The target was acyl carrier protein, a small acidic protein that carries growing acyl chains during fatty acid synthesis. The site was a largely helical surface where exposed hydrophobic side chains lay among aspartates and glutamates, and the binder was a nanobody.

Target sequence: MVSHSRATSRPPSGADGPAPSDPEDPTGESAVAEASVEQQVREIICEKLSVNADQVTPETSFVNDIGADSLDLVELIMEFEDKFGMQIPDDKAEQILTVGDAITYIEENKG

Starting nanobody: EVQLVESGGRLVRTGGSLRLSCAASGFTFRDNLMGWFRQAPGKEREVVAAIGAGDGRTTHASFVKGRFTISRDNAKNTVYLQMNSLKPEDTAVYYCAARVGDDDSFGPGFNYWGQGTQVTVSS

Computed backbone of the complex, before any changes:
């Protein structure tokens, strides 16, 4: 008799998808050539903010959902600047509130 | 009531060193994020380094990594910027900044600024 432990709302719960543990699948194993901006941004966020990939979606808010503090946000902006070779002005950085905002800004200013 | 007063800016030679200080008052210093920014003529103000509350985890802009170090002394309510291997492009007004309040401010959240101290690096 077990009290559960494997709590899991795995596959059946929604997406008709197979049991995608989360947003790691579609780009499979062949993204070796070059990770997309989205993938790179998500990797930076998971590393710098110490969160799981499950928590990182385009709608995820850095402050409200992840609980990032002000230093975390400064670090994140600096890391994006370094990784993508760009400058993110202070007033634009204030507009980067969600993961999707970051991806959009970087895609529009890359290159 | 919140006051940030920078000092230590002056003319130094390329390759030289300089330490900036920022005396803070009017708030509970140890509980607040502190930072250094700089603004060169004709450029936007940019963050140089920041240090968190308490033991003060730090972060530095890549253009100063290995050369500048932010630190704080909570007993003296002072934040420092040690600047080594100075270059002419480091010439700017340097500002101390703090994030103060029980706020949910968005973004980096620095809401109080000092008057600035001029650093000039000559050849």

Binding was never measured, and every structure and outcome described here came from computational prediction. Residues are numbered sequentially along each chain, not by an antibody scheme.

In the starting model, the nanobody's L33 in CDR1 rested against target S70 and L71. In CDR2, R57 lay on target L71 and formed salt bridges with D72 and E75, while T59 met target E75 and M78. In CDR3, R99 hydrogen-bonded to target S70, P108 touched target E94, and F110 covered target V74. Framework residues E44, V47 and S62 reached target P89, M78 and D82, respectively, with E44 also near the like charge of target D91. Each mutant was compared with the reference, the best design up to that point, beginning with this one. All substitutions were in the nanobody.

R99F and P108L, made together in CDR3, were predicted to be tolerated, with no net change. Phenylalanine lost the arginine's hydrogen bond to target S70 and only grazed that residue, while leucine at 108 exchanged target E94 for V74. A new hydrophobic contact may have offset a lost polar one, but the effects could not be separated. Neither substitution was kept.

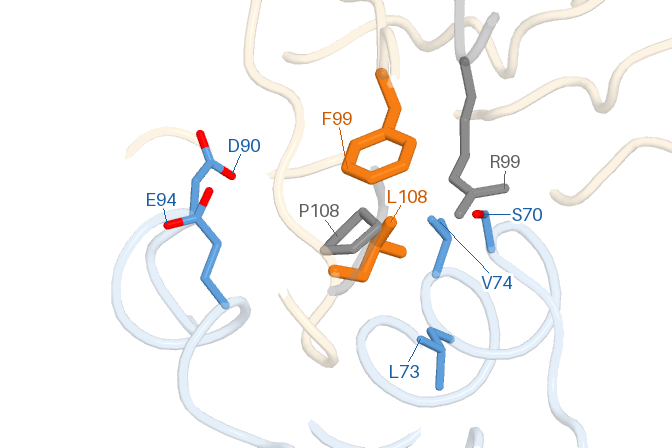
R99F and P108L near target S70, L73, V74, D90 and E94, with old side chains in gray, new ones in orange and target residues in blue. These views use one predicted model apiece and draw its polar contacts as dashes; the description keeps to bonds found in a majority of the models.

The mutant combining L33Y in CDR1 with F106P in CDR3 was predicted to bind worse. L33 had rested on target S70 and L71, whereas F106 had no consistent partner. The mutant could not be placed reliably on the target, so its contacts offered no way to divide the blame.

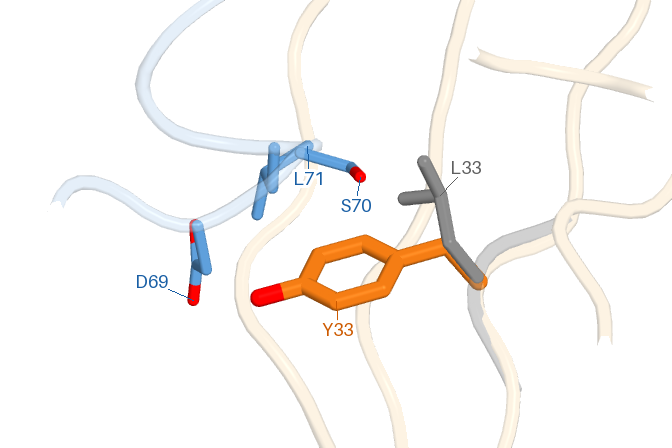
L33Y overlaid on the reference pose, beside target D69, S70 and L71.

R57N in CDR2 was predicted to be tolerated. Asparagine gave up the salt bridges to target D72 and E75 and scarcely reached L71, while framework W113 gained a contact with target D90. Those salt bridges thus seemed dispensable in this setting, but the substitution brought no advantage and was not adopted.

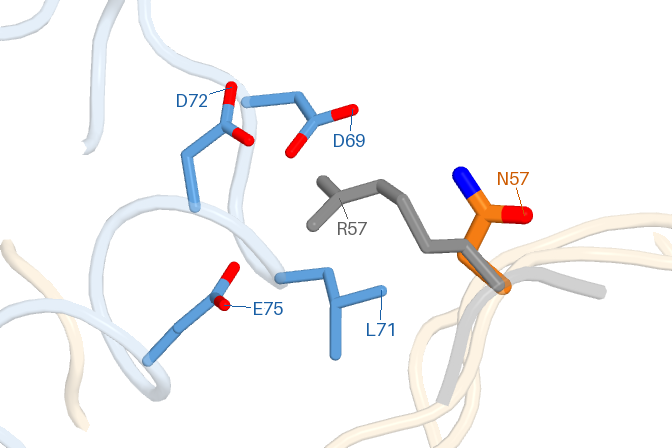
R57N with target D69, L71, D72 and E75.

Pairing L33F with R57L was predicted to be severely damaging. Both original side chains had touched target L71, and no dependable binding mode emerged once they were replaced. A bulkier ring at 33 or a nonpolar group beside the target's acidic residues could each have been responsible.

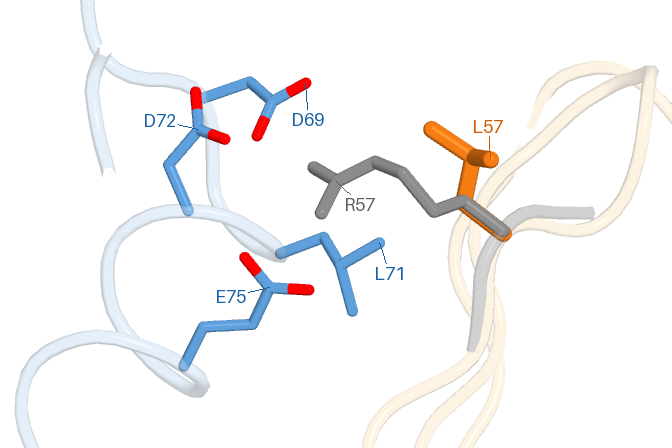
R57L overlaid on the reference pose, near target D69, L71, D72 and E75.

R57Y alone was predicted to bind far worse. The arginine's contacts with target L71, D72 and E75 gave way to a complex too uncertain to interpret. Since asparagine had been accepted, loss of charge was an insufficient explanation, and the large, rigid ring probably fitted poorly at this acidic spot.

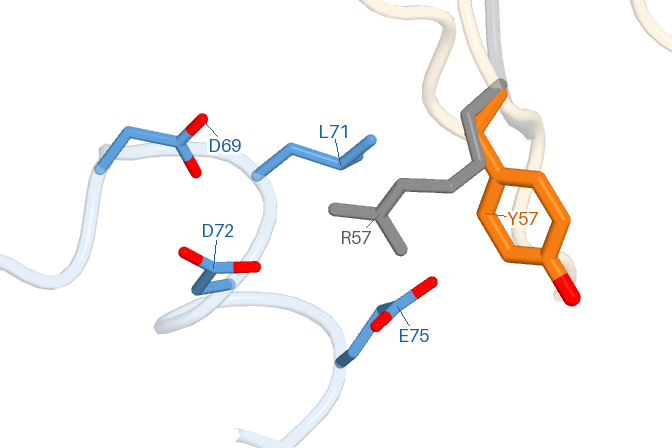
R57Y superimposed on the reference pose, with target D69, L71, D72 and E75.

In CDR3, P108A was predicted to improve binding. Where proline had touched target E94, alanine settled against L73 and V74 and made a backbone-to-backbone hydrogen bond with target A93. In the framework, W113 picked up target D90 and E44 left target P89. Alanine is small and has the backbone NH that proline lacks, which may have let the loop lie closer to the helices. This mutant became the reference.

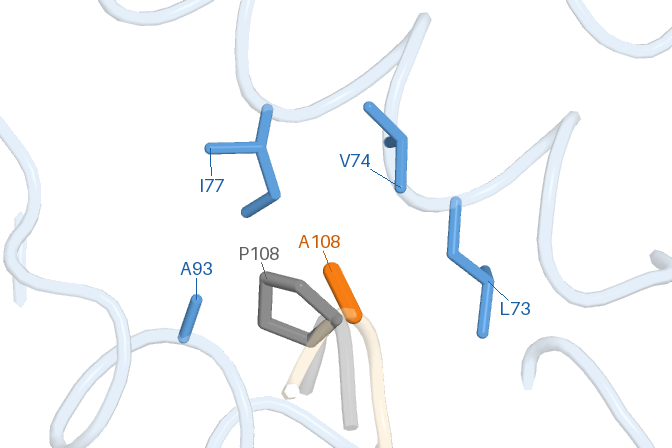
P108A with target L73, V74, I77 and A93, the earlier binder overlaid on the new pose.

T59V in CDR2 was predicted to be neutral. Valine has nearly the shape of threonine, with a methyl in place of the hydroxyl, and both touched target L71, E75 and M78. The hydroxyl apparently contributed little, and the reference stayed as it was.

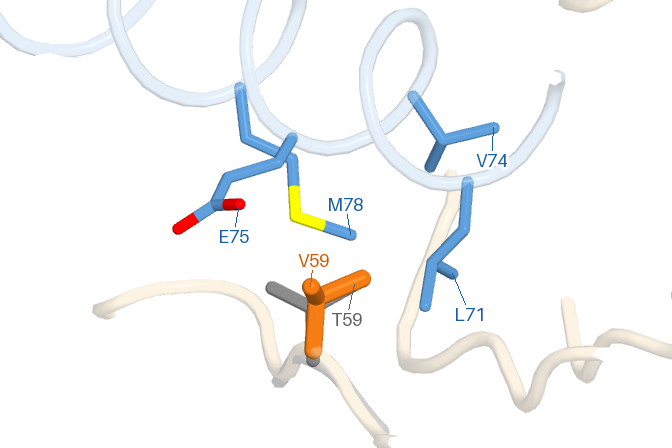
T59V beside target L71, V74, E75 and M78.

L33M together with T59V outperformed the reference in silico. Methionine kept the leucine's contacts with target S70 and L71 and extended to V74, while position 59 retained its partners. Elsewhere, R99 gained a hydrogen bond to target S70, and A108 lost its backbone bond to target A93. Because T59V alone had changed little, the longer, flexible methionine was the likely source of the gain, although cooperation between the two remained possible. Both joined P108A in the new reference.

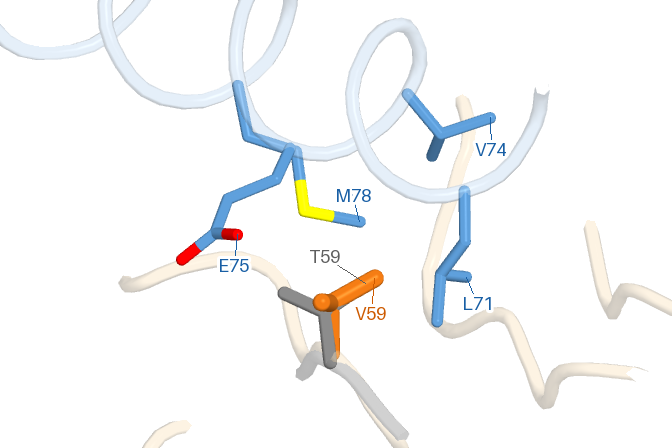
T59V in the double mutant, with target L71, V74, E75 and M78.

M33F in CDR1 combined with F110H in CDR3 was predicted to impair binding greatly. M33 and F110 had converged on target V74, and the mutant had no trustworthy placement. Stiffening one side chain and making the other more polar may have spoiled this shared hydrophobic contact, but neither effect was isolated.

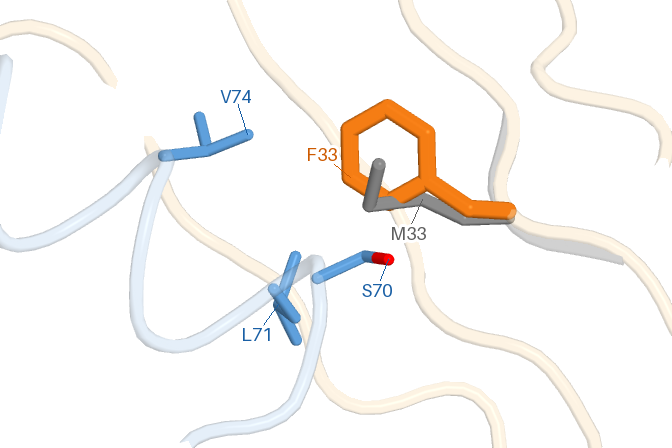
M33F overlaid on the reference pose, against target S70, L71 and V74.

D104G in CDR3 was predicted to be tolerated. Neither aspartate nor glycine held a lasting contact with the target. Removing a negative charge here brought no evident benefit despite the target's acidity, and the substitution was not carried forward.

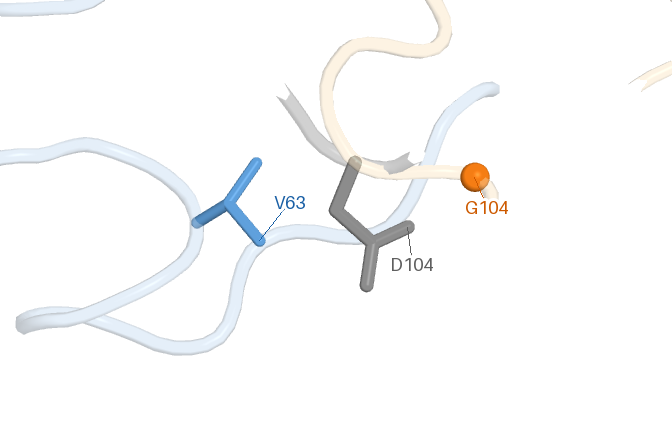
D104G shown with target V63.

The single substitution M33Y was predicted to be highly damaging. Methionine had spanned target S70, L71 and V74, whereas tyrosine left the binding geometry unresolved. Every mutant with an aromatic residue at 33 had now fared poorly, and this isolated case suggested that the space could not accommodate a broad ring.

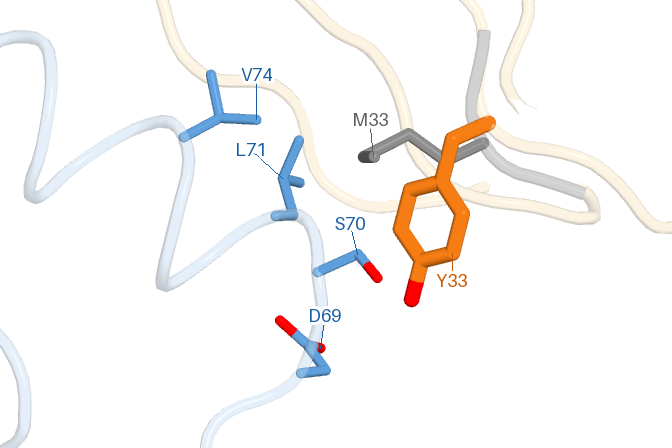
M33Y near target D69, S70, L71 and V74.

M33V with F106R underperformed in silico. The shorter valine lost target V74 and only brushed S70 and L71. Arginine at 106 formed a salt bridge with target E94, which phenylalanine had hardly reached. G107 and A108 also gained backbone hydrogen bonds to target E94 and A93, respectively, although the nanobody's R45 lost a salt bridge to target D90. The new polar contacts may have failed to repay the weaker packing at 33, but either substitution could have contributed.

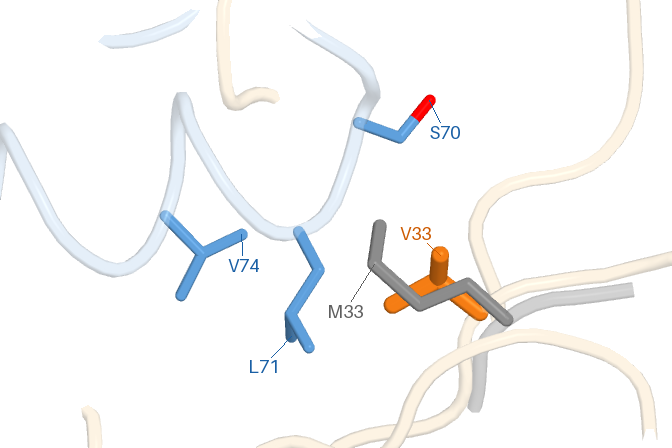
M33V facing target S70, L71 and V74.

S105R in CDR3 was predicted to leave binding essentially unchanged. Serine had skimmed target L97, and arginine made only glancing contact with E94 and L97. The added positive charge found no salt bridge, and it was not retained.

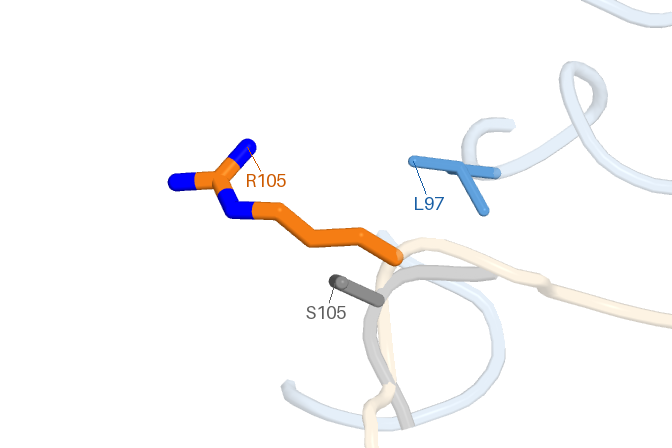
S105R next to target L97.

R57M was predicted to bind worse. In this reference, the CDR2 arginine lay along target L71 and paired with D69, D72 and E75. Methionine, although also long and flexible, offered nothing to the carboxylates and kept only a marginal contact with L71, suggesting that a polar tip mattered here.

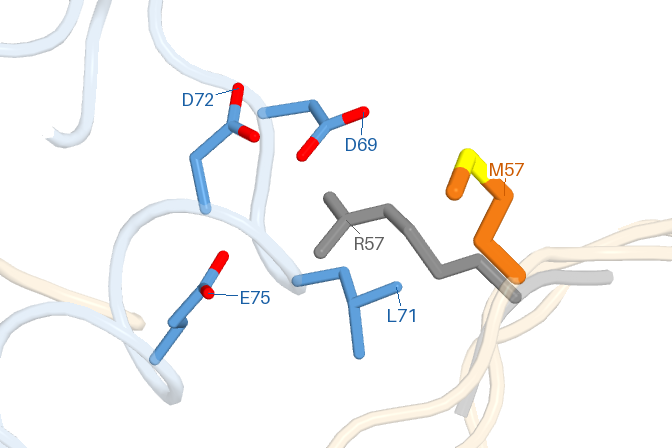
R57M among target D69, L71, D72 and E75.

In CDR3, G107L was predicted to impair binding. Glycine had sat lightly against target L73, E94, I96 and L97. Leucine made firmer contact with L97, but R99 lost its hydrogen bond to target S70 and A108 came away from target V74. The added side chain probably displaced the loop at its neighbours' expense.

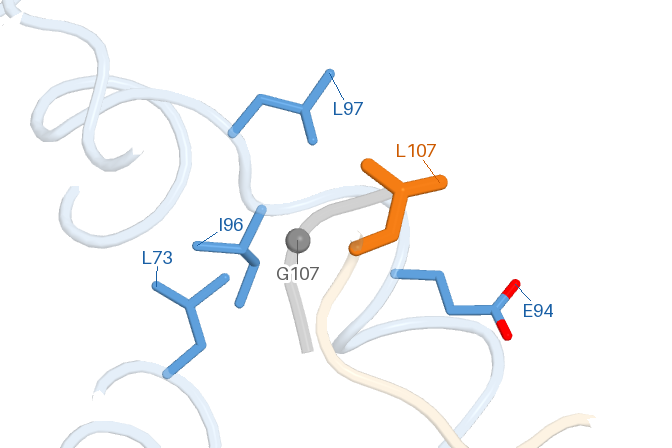
G107L with target L73, E94, I96 and L97.

R57L on its own underperformed the reference in silico. The salt bridges to target D69, D72 and E75 disappeared, contact with L71 became faint, and R99 lost its bond to target S70. Taken with the methionine, tyrosine and asparagine mutants, this implied that the acidic cluster preferred a polar neighbour, though asparagine had been tried only in the starting design.

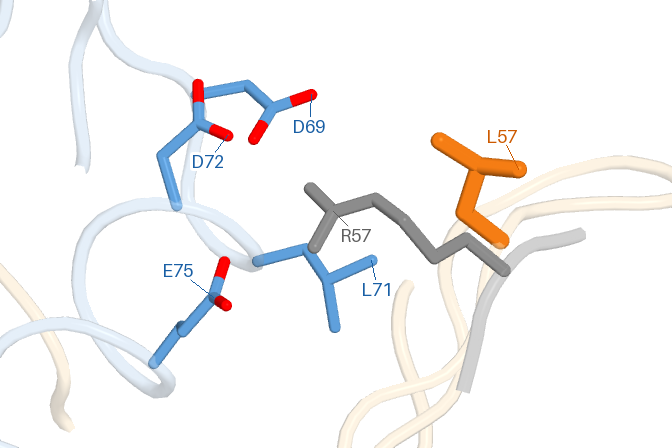
R57L beside target D69, L71, D72 and E75.

F110N in CDR3 was predicted to bind much worse. Phenylalanine had covered target V74, and with asparagine no credible complex was obtained. A small polar amide presumably could not replace the ring on this exposed hydrophobic surface.

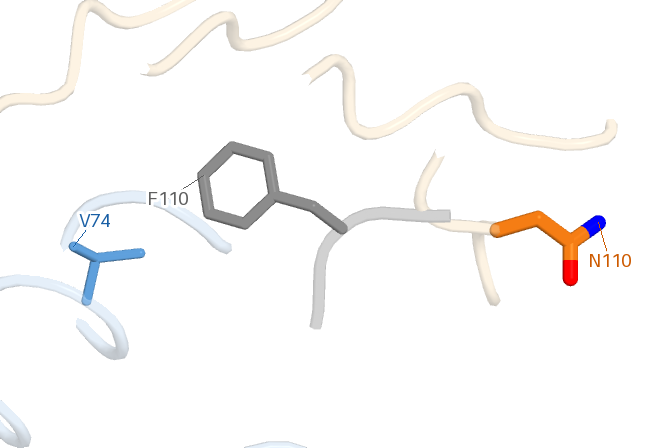
F110N overlaid on the reference pose at target V74.

F106P alone was predicted to be strongly advantageous. Phenylalanine had hovered at the edge of target E94 and L97, whereas proline sat against a different patch, V63 and D69. Other CDR3 contacts changed with it: R99 traded its hydrogen bond to target S70 for a salt bridge with E94, the G107 backbone bonded to target S70, and A108 left target V74 and gained A93. The salt bridge from R45 to target D90 was lost. Proline restricts the backbone and may have favored a loop shape better matched to the site. Its earlier poor showing alongside L33Y plausibly reflected the tyrosine, although the background also differed. This mutant became the reference.

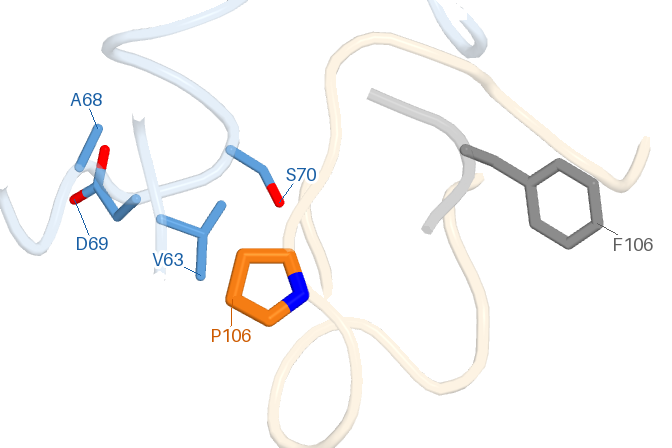
F106P with target V63, A68, D69 and S70, the earlier binder overlaid on the new pose.

F110W was predicted to impair binding severely. Tryptophan still touched target V74, but the phenylalanine's backbone hydrogen bond to target D90 was gone and the nanobody shifted on the site. R99 lost its salt bridge to target E94, P106 its contact with target D69, and G107 its bond to target S70. The larger ring apparently could not fit without disturbing the rest of CDR3, and it was not kept.

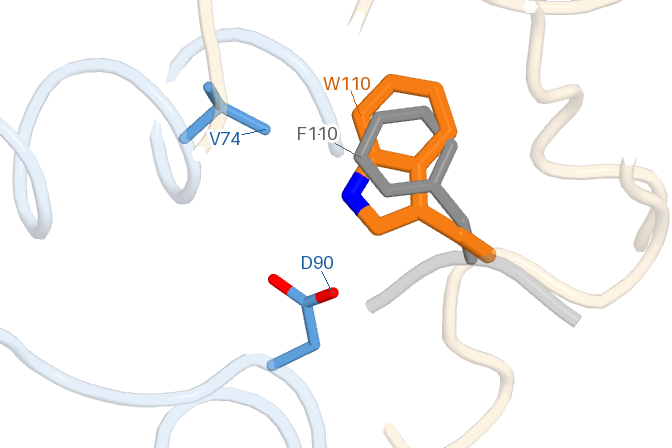
F110W near target V74 and D90.

The best design overall carried L33M, T59V, F106P and P108A. It was predicted to bind far better than the starting nanobody, and its interface was modelled with confidence.

Final nanobody: EVQLVESGGRLVRTGGSLRLSCAASGFTFRDNMMGWFRQAPGKEREVVAAIGAGDGRTVHASFVKGRFTISRDNAKNTVYLQMNSLKPEDTAVYYCAARVGDDDSPGAGFNYWGQGTQVTVSS

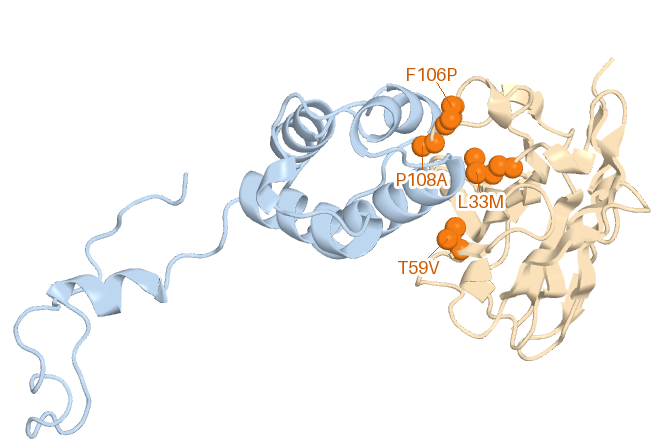
The whole final complex, with the target in pale blue, the nanobody in pale orange and the side chains that differ from the start as orange spheres.

Taken together, the predictions favored a binder that covered target L71, V74 and M78 with closely fitting hydrophobic side chains. Flexible methionine suited position 33 and phenylalanine suited 110, both meeting target V74, while position 59 accepted valine or threonine and joined V47 on target M78. Around this patch, the preferred design answered the target's acids with polar groups: R57 paired with target D69 and D72, R99 with target E94, and S62 hydrogen-bonded to target D82. Framework F37 and W113 rested on target D90.

In CDR3, the predictions favored compact residues, namely proline at 106, glycine at 107 and alanine at 108. With these in place, D102 and the G107 backbone bonded to target S70, and the backbones of G109 and F110 bonded to target E94 and D90, respectively. The substitutions tried at 104 and 105 made little difference. The changes to avoid, on this computed evidence, were an aromatic ring or possibly a short side chain at 33, a hydrophobic or aromatic residue at 57, added bulk at 107, and either a small polar side chain or a larger ring at 110.